Nanobody design against a Moraxella PIN domain

Target, a PIN domain from Moraxella: MAYLLDTHIVLWLNYEPHKITYELEQILLNKNHKIYFSSVNIWEVAIKSKLDKLDIVGANPKGLYDDLLDGGYDELAVLSKHCIQ

Starting nanobody, numbered sequentially along the chain: QVQLVESGGGLVQAGGSLRLACIASGRTRILKWMAWFRQAPGKEREFVAAITWLAGTTYYGESVKGRFTISRDNAKNTVYLQMNRLKPEDTAVYFCAARKNLRGINFGPEAFDFWGQGTQVTVSS

In silico complex, binder last:
Amino acid sequence: MAYLLDTHIVLWLNYEPHKITYELEQILLNKNHKIYFSSVNIWEVAIKSKLDKLDIVGANPKGLYDDLLDGGYDELAVLSKHCIQ
Amino acid sequence: QVQLVESGGGLVQAGGSLRLACIASGRTRILKWMAWFRQAPGKEREFVAAITWLAGTTYYGESVKGRFTISRDNAKNTVYLQMNRLKPEDTAVYFCAARKNLRGINFGPEAFDFWGQGTQVTVSS
């Protein structure tokens, strides 16, 4: 199974881990699942940061990107075929 | 980039209790698993307990189930090991360990990225 994380989930994973439920954790934990984040996630965070609308203290697009890569999630580039999932 | 410091070890009589703490510092945002291992003299490191950083799901080694409880305090970046009904065979150096990759249930020491220096627990008869 392949999963593309939405932006709220990538933010929760790194800055608000208490919002991750047991059920979601089991999806993320399973090595048979392919778990992706995308440049769209990073871009949405960057836009909210520039507009001063990012509610999470310390969150920023560079830090989020680095943390996701260190966490072992794969990046899905913004290409038409990748955006279809 | 992550440091782990254990505390709470000591000498206790059989049947007694101890509570270990492990404080993580540095780039702790990347941690996804915290665990305790132990090593008795002349033996390999043995998995004791693990907890996920996200949902707090716990796992235990067979020899400690029902006696030990792992817990966490995310605000303090701290993981605890409550050890009850201690036995002489629980005597070991207890190590805190952390893993940055959430993916997969693997309690081999090789799966863990960061290690503390250990704290001695001695259980007398």

Nothing here is measured in the lab: all structures and outcomes are computational predictions.

1. The first mutant makes two CDR3 changes, L102T and G104L. In the starting design, our first parent, Leu102 rests against target Leu28 and Leu29, while Gly104 shares a backbone hydrogen bond with Leu29. The mutant scores below the parent and is dropped. Its position on the target cannot be modelled reliably. Threonine may cover the leucines poorly, or leucine may not fit where glycine sat.

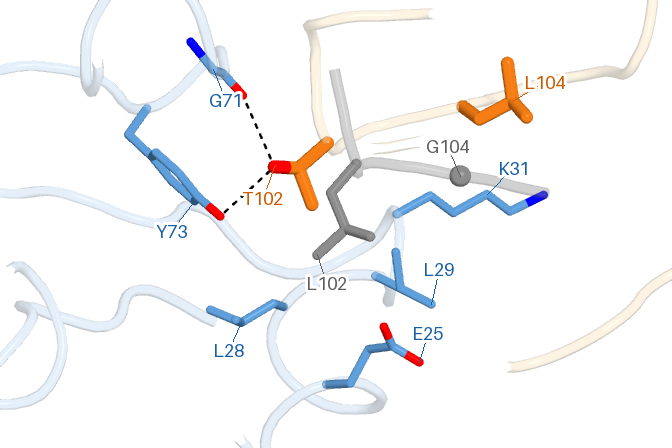
L102T and G104L near target Leu28, Leu29 and Tyr73, with old side chains in gray, new ones in orange and target residues in blue. Here and below, any dashes link polar atoms that lie close in one sampled model; the text counts only contacts that most of the models share.

2. R27L in CDR1 comes with T52F in CDR2. Binder Arg27 forms salt bridges with target Asp67 and Asp70, and binder Thr52 touches and hydrogen-bonds to target Glu25. This pair scores far below the parent, which stays. No dependable complex emerges, but both changes put a hydrophobic group where an acidic residue had a polar partner, so either could be costly.

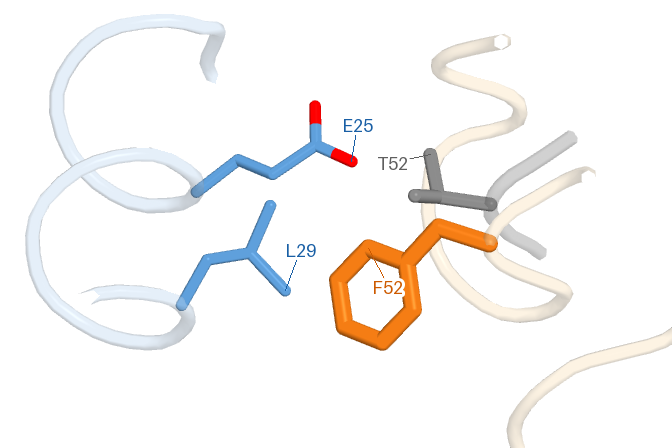
T52F beside target Glu25 and Leu29.

3. A55Y and R103Y put tyrosines in CDR2 and CDR3. Ala55 touches target Glu25 and hydrogen-bonds to it through its own backbone. Arg103 hydrogen-bonds to the target backbone at Leu28, Asn30 and His33, and lies against Lys31 and Ile35. The mutant scores about level with the parent and is not kept. Tyr55 retains the bond and adds target Thr21 and Tyr22, though binder Thr57 loses Tyr22. Tyr103 trades hydrogen bonds for packing against target Leu28, Ile35 and Tyr73. Gains and losses may cancel.

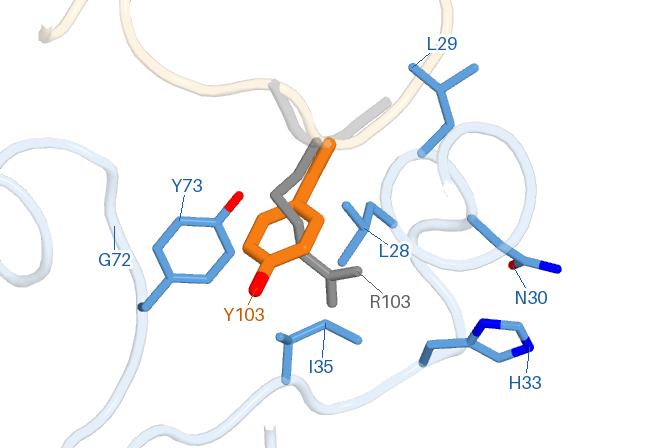
R103Y among target Leu28, Asn30, His33, Ile35 and Tyr73.

4. W33I replaces a CDR1 tryptophan that has no consistent target contact. The score is essentially unchanged, so the parent stays. Ile33 only grazes target Leu29, while binder Arg103 loses target Ile35 and binder Ile105 loses Leu29. In this parent, the choice at position 33 seems to matter little.

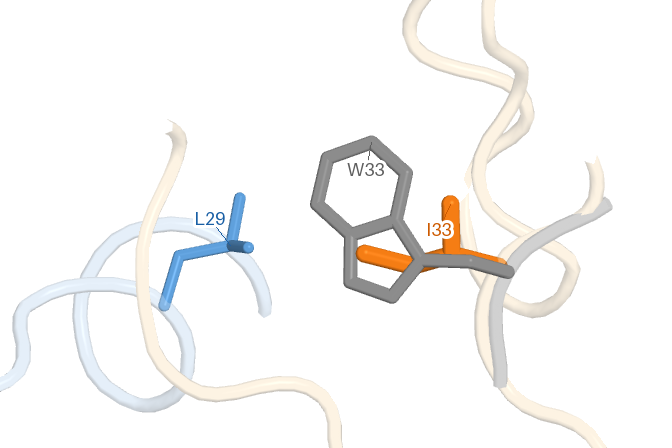
W33I next to target Leu29.

5. I30T alters a CDR1 residue that just brushes target Asp67, and R103E reverses the charge of the arginine bonded to the target backbone. The mutant scores much like the parent and is set aside. Thr30 settles against Asp67, Glu103 keeps only target Lys31, and binder Ile105 loses target Leu29. The arginine's hydrogen bonds may be worth less than they appear, unless Thr30 compensates.

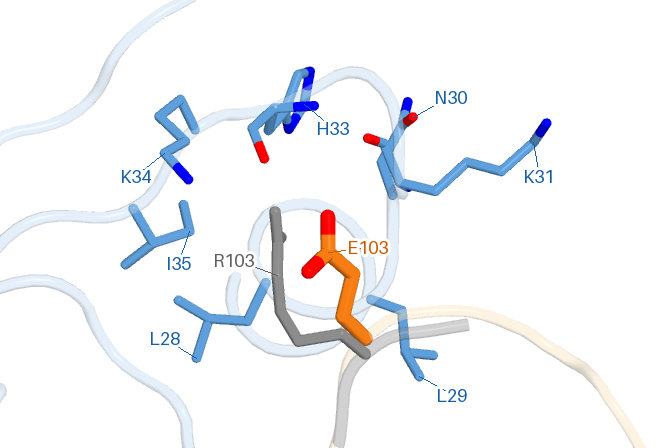
R103E with target Leu28, Asn30, Lys31, His33 and Ile35.

6. N101Y and I105Y both fall in CDR3, where Asn101 skims target Gly71 and Gly72 and Ile105 leans on target Leu29. The result is roughly a tie, and the parent stays. Tyr101 lies against both glycines, while Tyr105 scarcely reaches target Gln26 and Leu29. Binder Thr57 gains hydrogen bonds to target Glu25 and Gln26 and contact with Leu29, but leaves Tyr22. Binder Arg27 and Arg103 lose target Asp70 and Lys31, respectively. Contacts appear to be redistributed without net benefit.

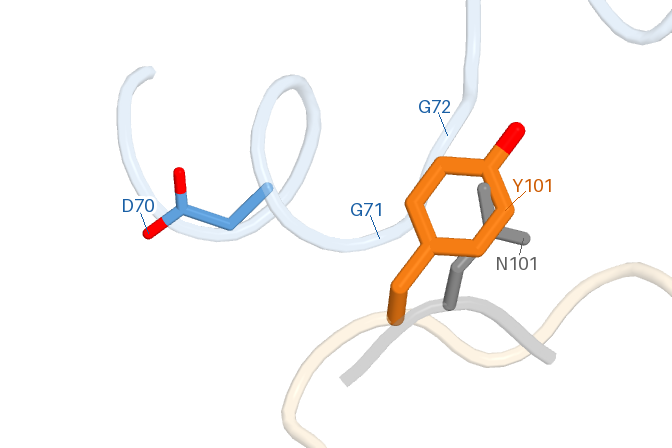
N101Y beside target Asp70, Gly71 and Gly72.

7. I30L moves the branch point of the CDR1 side chain that brushes target Asp67. It scores on a par with the parent and is not adopted. Leu30 makes only glancing contact with target Asp67 and Asp70, probably too little to matter.

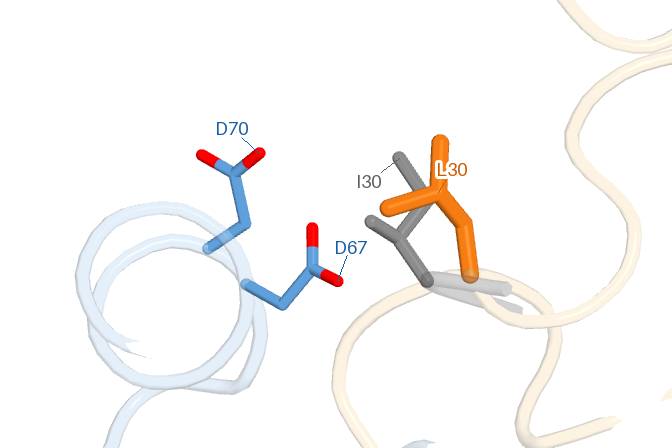
I30L near target Asp67 and Asp70.

8. R103S and G104D replace the CDR3 neighbours that hydrogen-bond to the target backbone between Leu28 and His33. The score hardly moves, and the parent is retained. Both new residues lose those bonds and touch the segment only faintly, and binder Ile105 comes off target Leu29. The contacts do not explain why this costs so little.

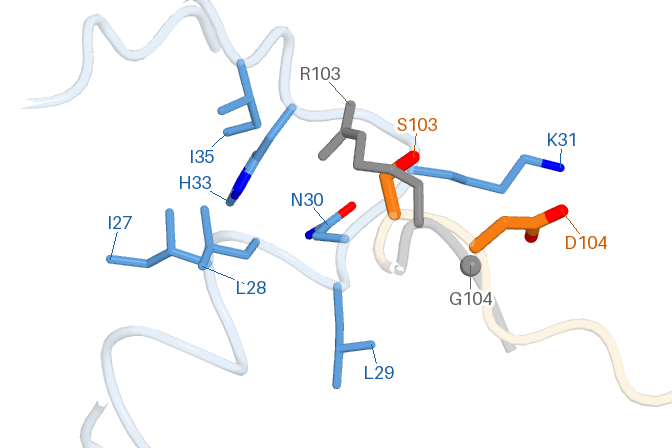
R103S and G104D along target Leu28, Leu29, Asn30, Lys31 and His33.

9. A55T and R103H revisit the binder alanine on target Glu25 and the arginine on the target backbone. Together they score below the parent and are discarded. Thr55 adds a hydrogen bond to Glu25. His103 still touches target Lys31 and Ile35 but bonds only to Leu28. Binder Thr57 and Ile105 lose target Tyr22 and Leu29, respectively. Similar losses are tolerated in earlier mutants, so the cause is unclear and neither change can be singled out.

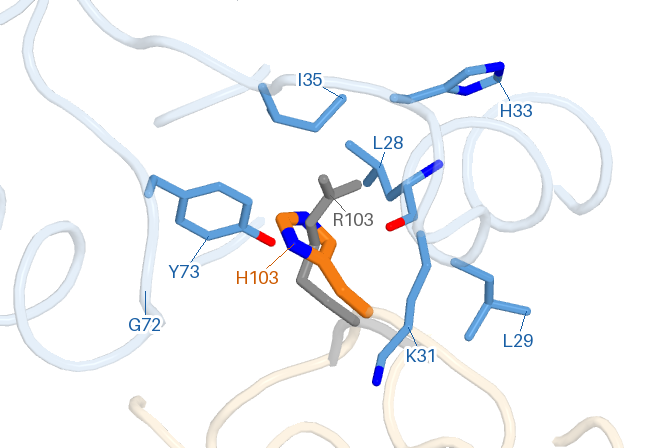
R103H with target Leu28, Lys31, His33 and Ile35.

10. L54F in CDR2 is paired with L102I in CDR3. Leu54 sits on target Pro17 and Ile20, and Leu102 on target Leu28 and Leu29. This mutant scores above the parent and replaces it. Phe54 keeps the old contacts and extends to target Leu13, Glu25 and Leu28. Ile102 holds both leucines, adding target Tyr73 and a backbone hydrogen bond with Gly71. Binder Arg103 exchanges target Ile35 for Gly72, and binder Ile105 loses Leu29. Fuller coverage of the hydrophobic surface around Leu28 is the likely benefit, though each change's share is unknown.

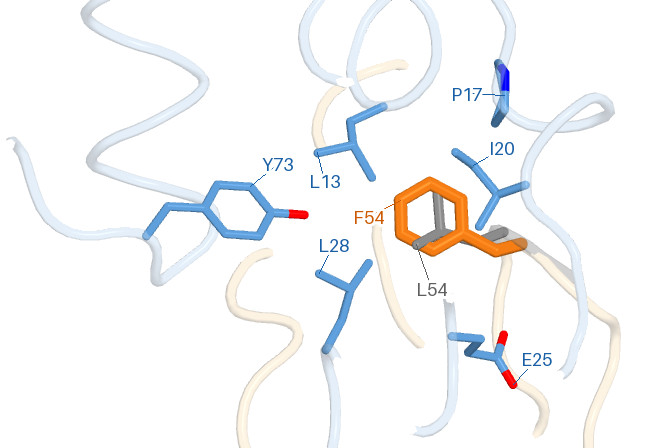
L54F among target Leu13, Pro17, Ile20, Glu25 and Leu28.

11. I102V trims one carbon from the CDR3 isoleucine touching target Leu28, Leu29 and Tyr73. It scores below the new parent, so isoleucine stays. Val102 preserves Leu28, Tyr73 and the bond to target Gly71 but no longer reaches Leu29, suggesting that this bit of hydrophobic packing matters.

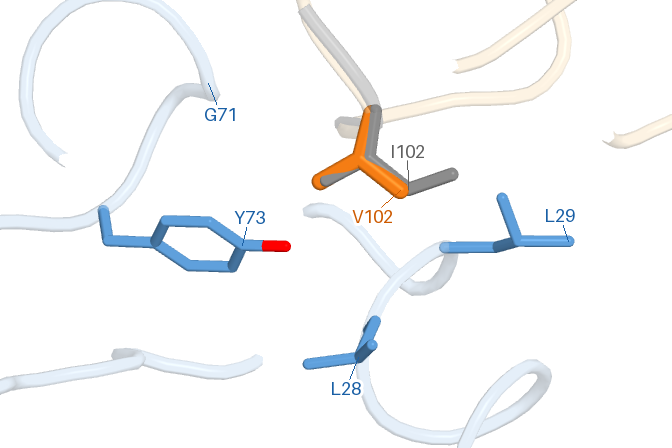
I102V with target Leu28, Leu29, Gly71 and Tyr73.

12. W33I is tried in the current parent, where binder Trp33 now presses against target Leu29. The mutant scores above the parent and is carried forward. Ile33 only grazes Leu29, but binder Ile105 regains its contact there, and binder Arg103 adds packing against target Leu28. Removing the bulky ring may let CDR3 settle in. The same change is neutral in mutant 4, so its value depends on the changes from mutant 10.

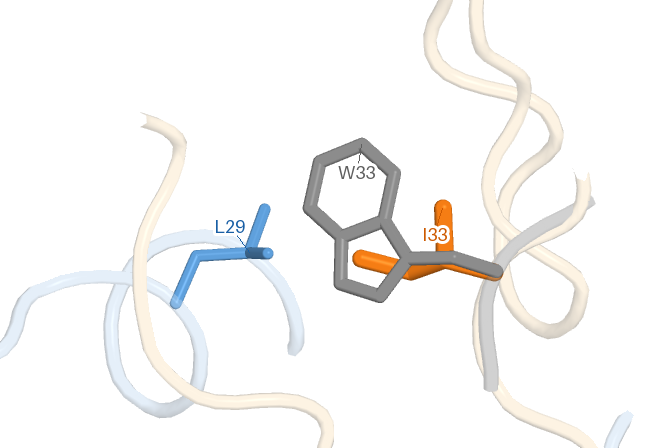
W33I beside target Leu29.

13. I30L and M34S are both in CDR1. Ile30 still just brushes target Asp67, and Met34 has no lasting target contact. Scoring above the parent, this mutant takes its place. Leu30 now rests against Asp67, while Ser34 also lacks a steady contact. Since I30L alone is neutral in an earlier parent, Ser34 or the intervening changes may help position the loop, but nothing here separates these effects.

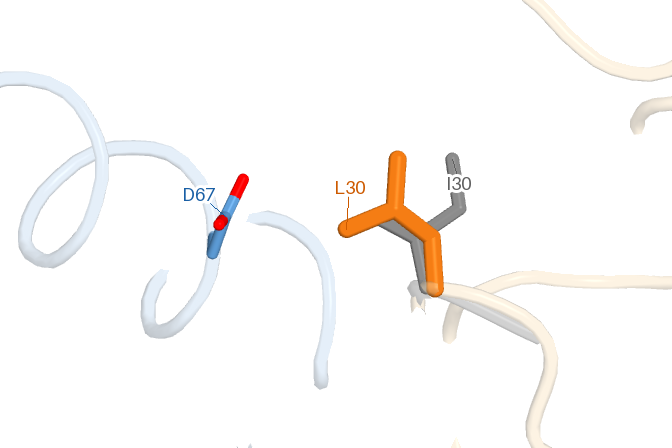
I30L next to target Asp67.

14. N106S shortens a CDR3 residue with no regular partner on the target. It scores about even with the parent and is not kept. Ser106 finds no partner either, which probably explains the tie, and binder Thr57 loses target Tyr22 at no evident cost.

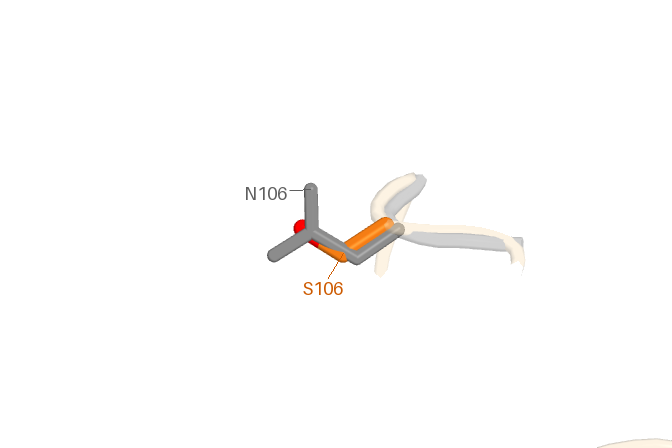
N106S, with no target residue near enough to draw.

15. I102V is made in the updated parent, whose Ile102 still contacts target Leu28, Leu29 and Tyr73. The mutant scores below the parent and is dropped. As in mutant 11, valine keeps the bond to target Gly71 and loses only Leu29, strengthening the inference that this position needs the longer reach.

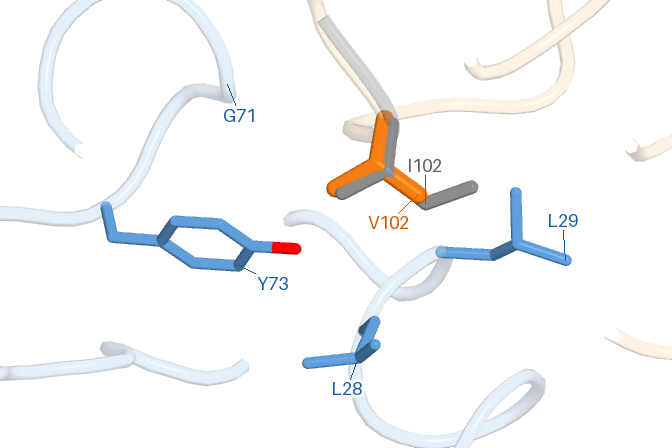
I102V near target Leu28, Leu29, Gly71 and Tyr73.

16. G56A adds a methyl group to a CDR2 residue in faint contact with target Glu25. There is no real difference in score, and glycine stays. Ala56 is just as marginal a contact, so the methyl seems to be accommodated without contributing.

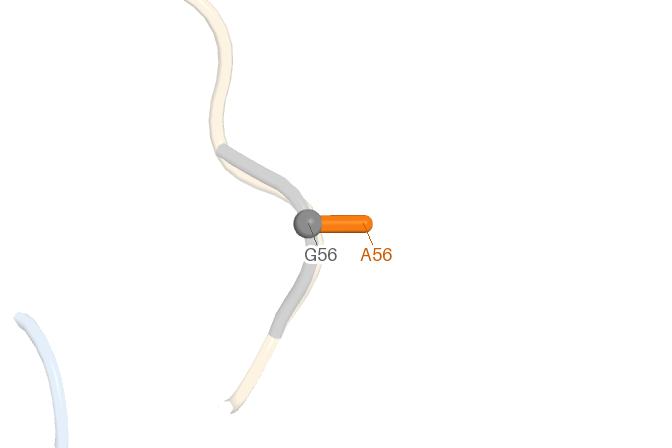
G56A, with no target residue within drawing range.

17. L30F and I33L alter CDR1, where Leu30 rests on target Asp67 and Ile33 grazes target Leu29. The pair scores below the parent and is rejected. Phe30 only skims target Asp67 and Asp70, and Leu33 has no steady contact. Both new shapes may fit less well, though either change could account for the drop.

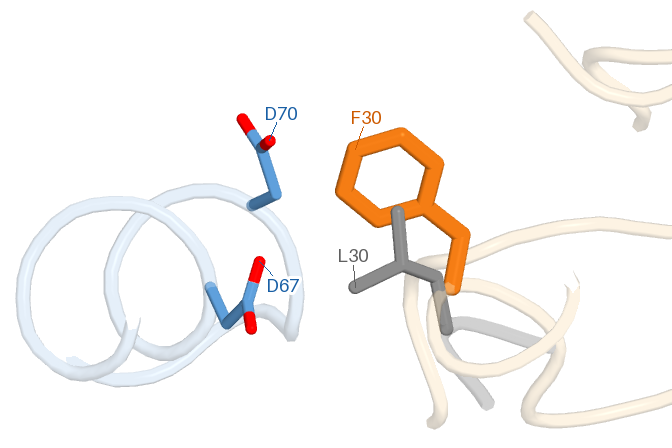
L30F near target Asp67 and Asp70.

The best design overall is mutant 13, carrying I30L, W33I, M34S, L54F and L102I. It scores far above the starting design, and its interface is predicted with confidence.

Final sequence: QVQLVESGGGLVQAGGSLRLACIASGRTRLLKISAWFRQAPGKEREFVAAITWFAGTTYYGESVKGRFTISRDNAKNTVYLQMNRLKPEDTAVYFCAARKNIRGINFGPEAFDFWGQGTQVTVSS

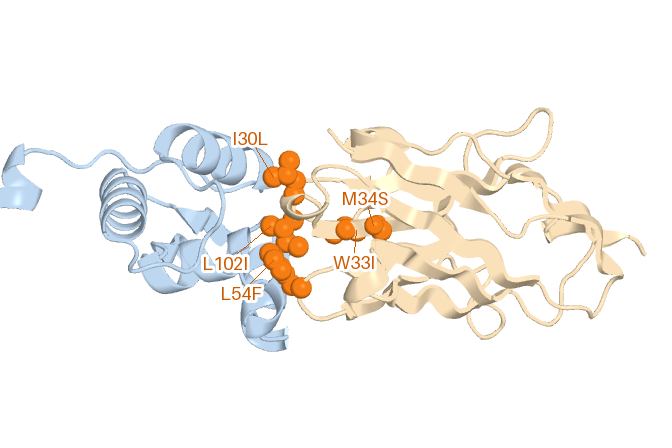
The final complex, with the target in pale blue, the binder in pale orange and side chains that differ from the start as orange spheres.

The predictions favor a binder that covers the hydrophobic surface around target Leu28 and Leu29. Phenylalanine at binder position 54 spans from Leu28 to target Leu13, Pro17 and Ile20, and isoleucine at 102 reaches both Leu29 and Tyr73. With these in place, isoleucine is preferred to tryptophan at 33, apparently leaving room for binder Ile105 on Leu29. Binder Leu30 and Ser34 are favored as a pair.

Around that patch, the favored designs give the target's acids polar partners: binder Thr52, Thr57 and the Ala55 backbone for Glu25, binder Arg27 and Arg29 for Asp67, and, in the final model, binder Lys100 for Asp70. Binder Arg103 and Gly104 bond to the target backbone, although the starting design tolerates several replacements there.

The clearest single change to avoid is shortening Ile102 to valine, and the largest predicted loss comes from making positions 27 and 52 hydrophobic together. The pairs L102T with G104L, A55T with R103H, and L30F with I33L are also disfavored.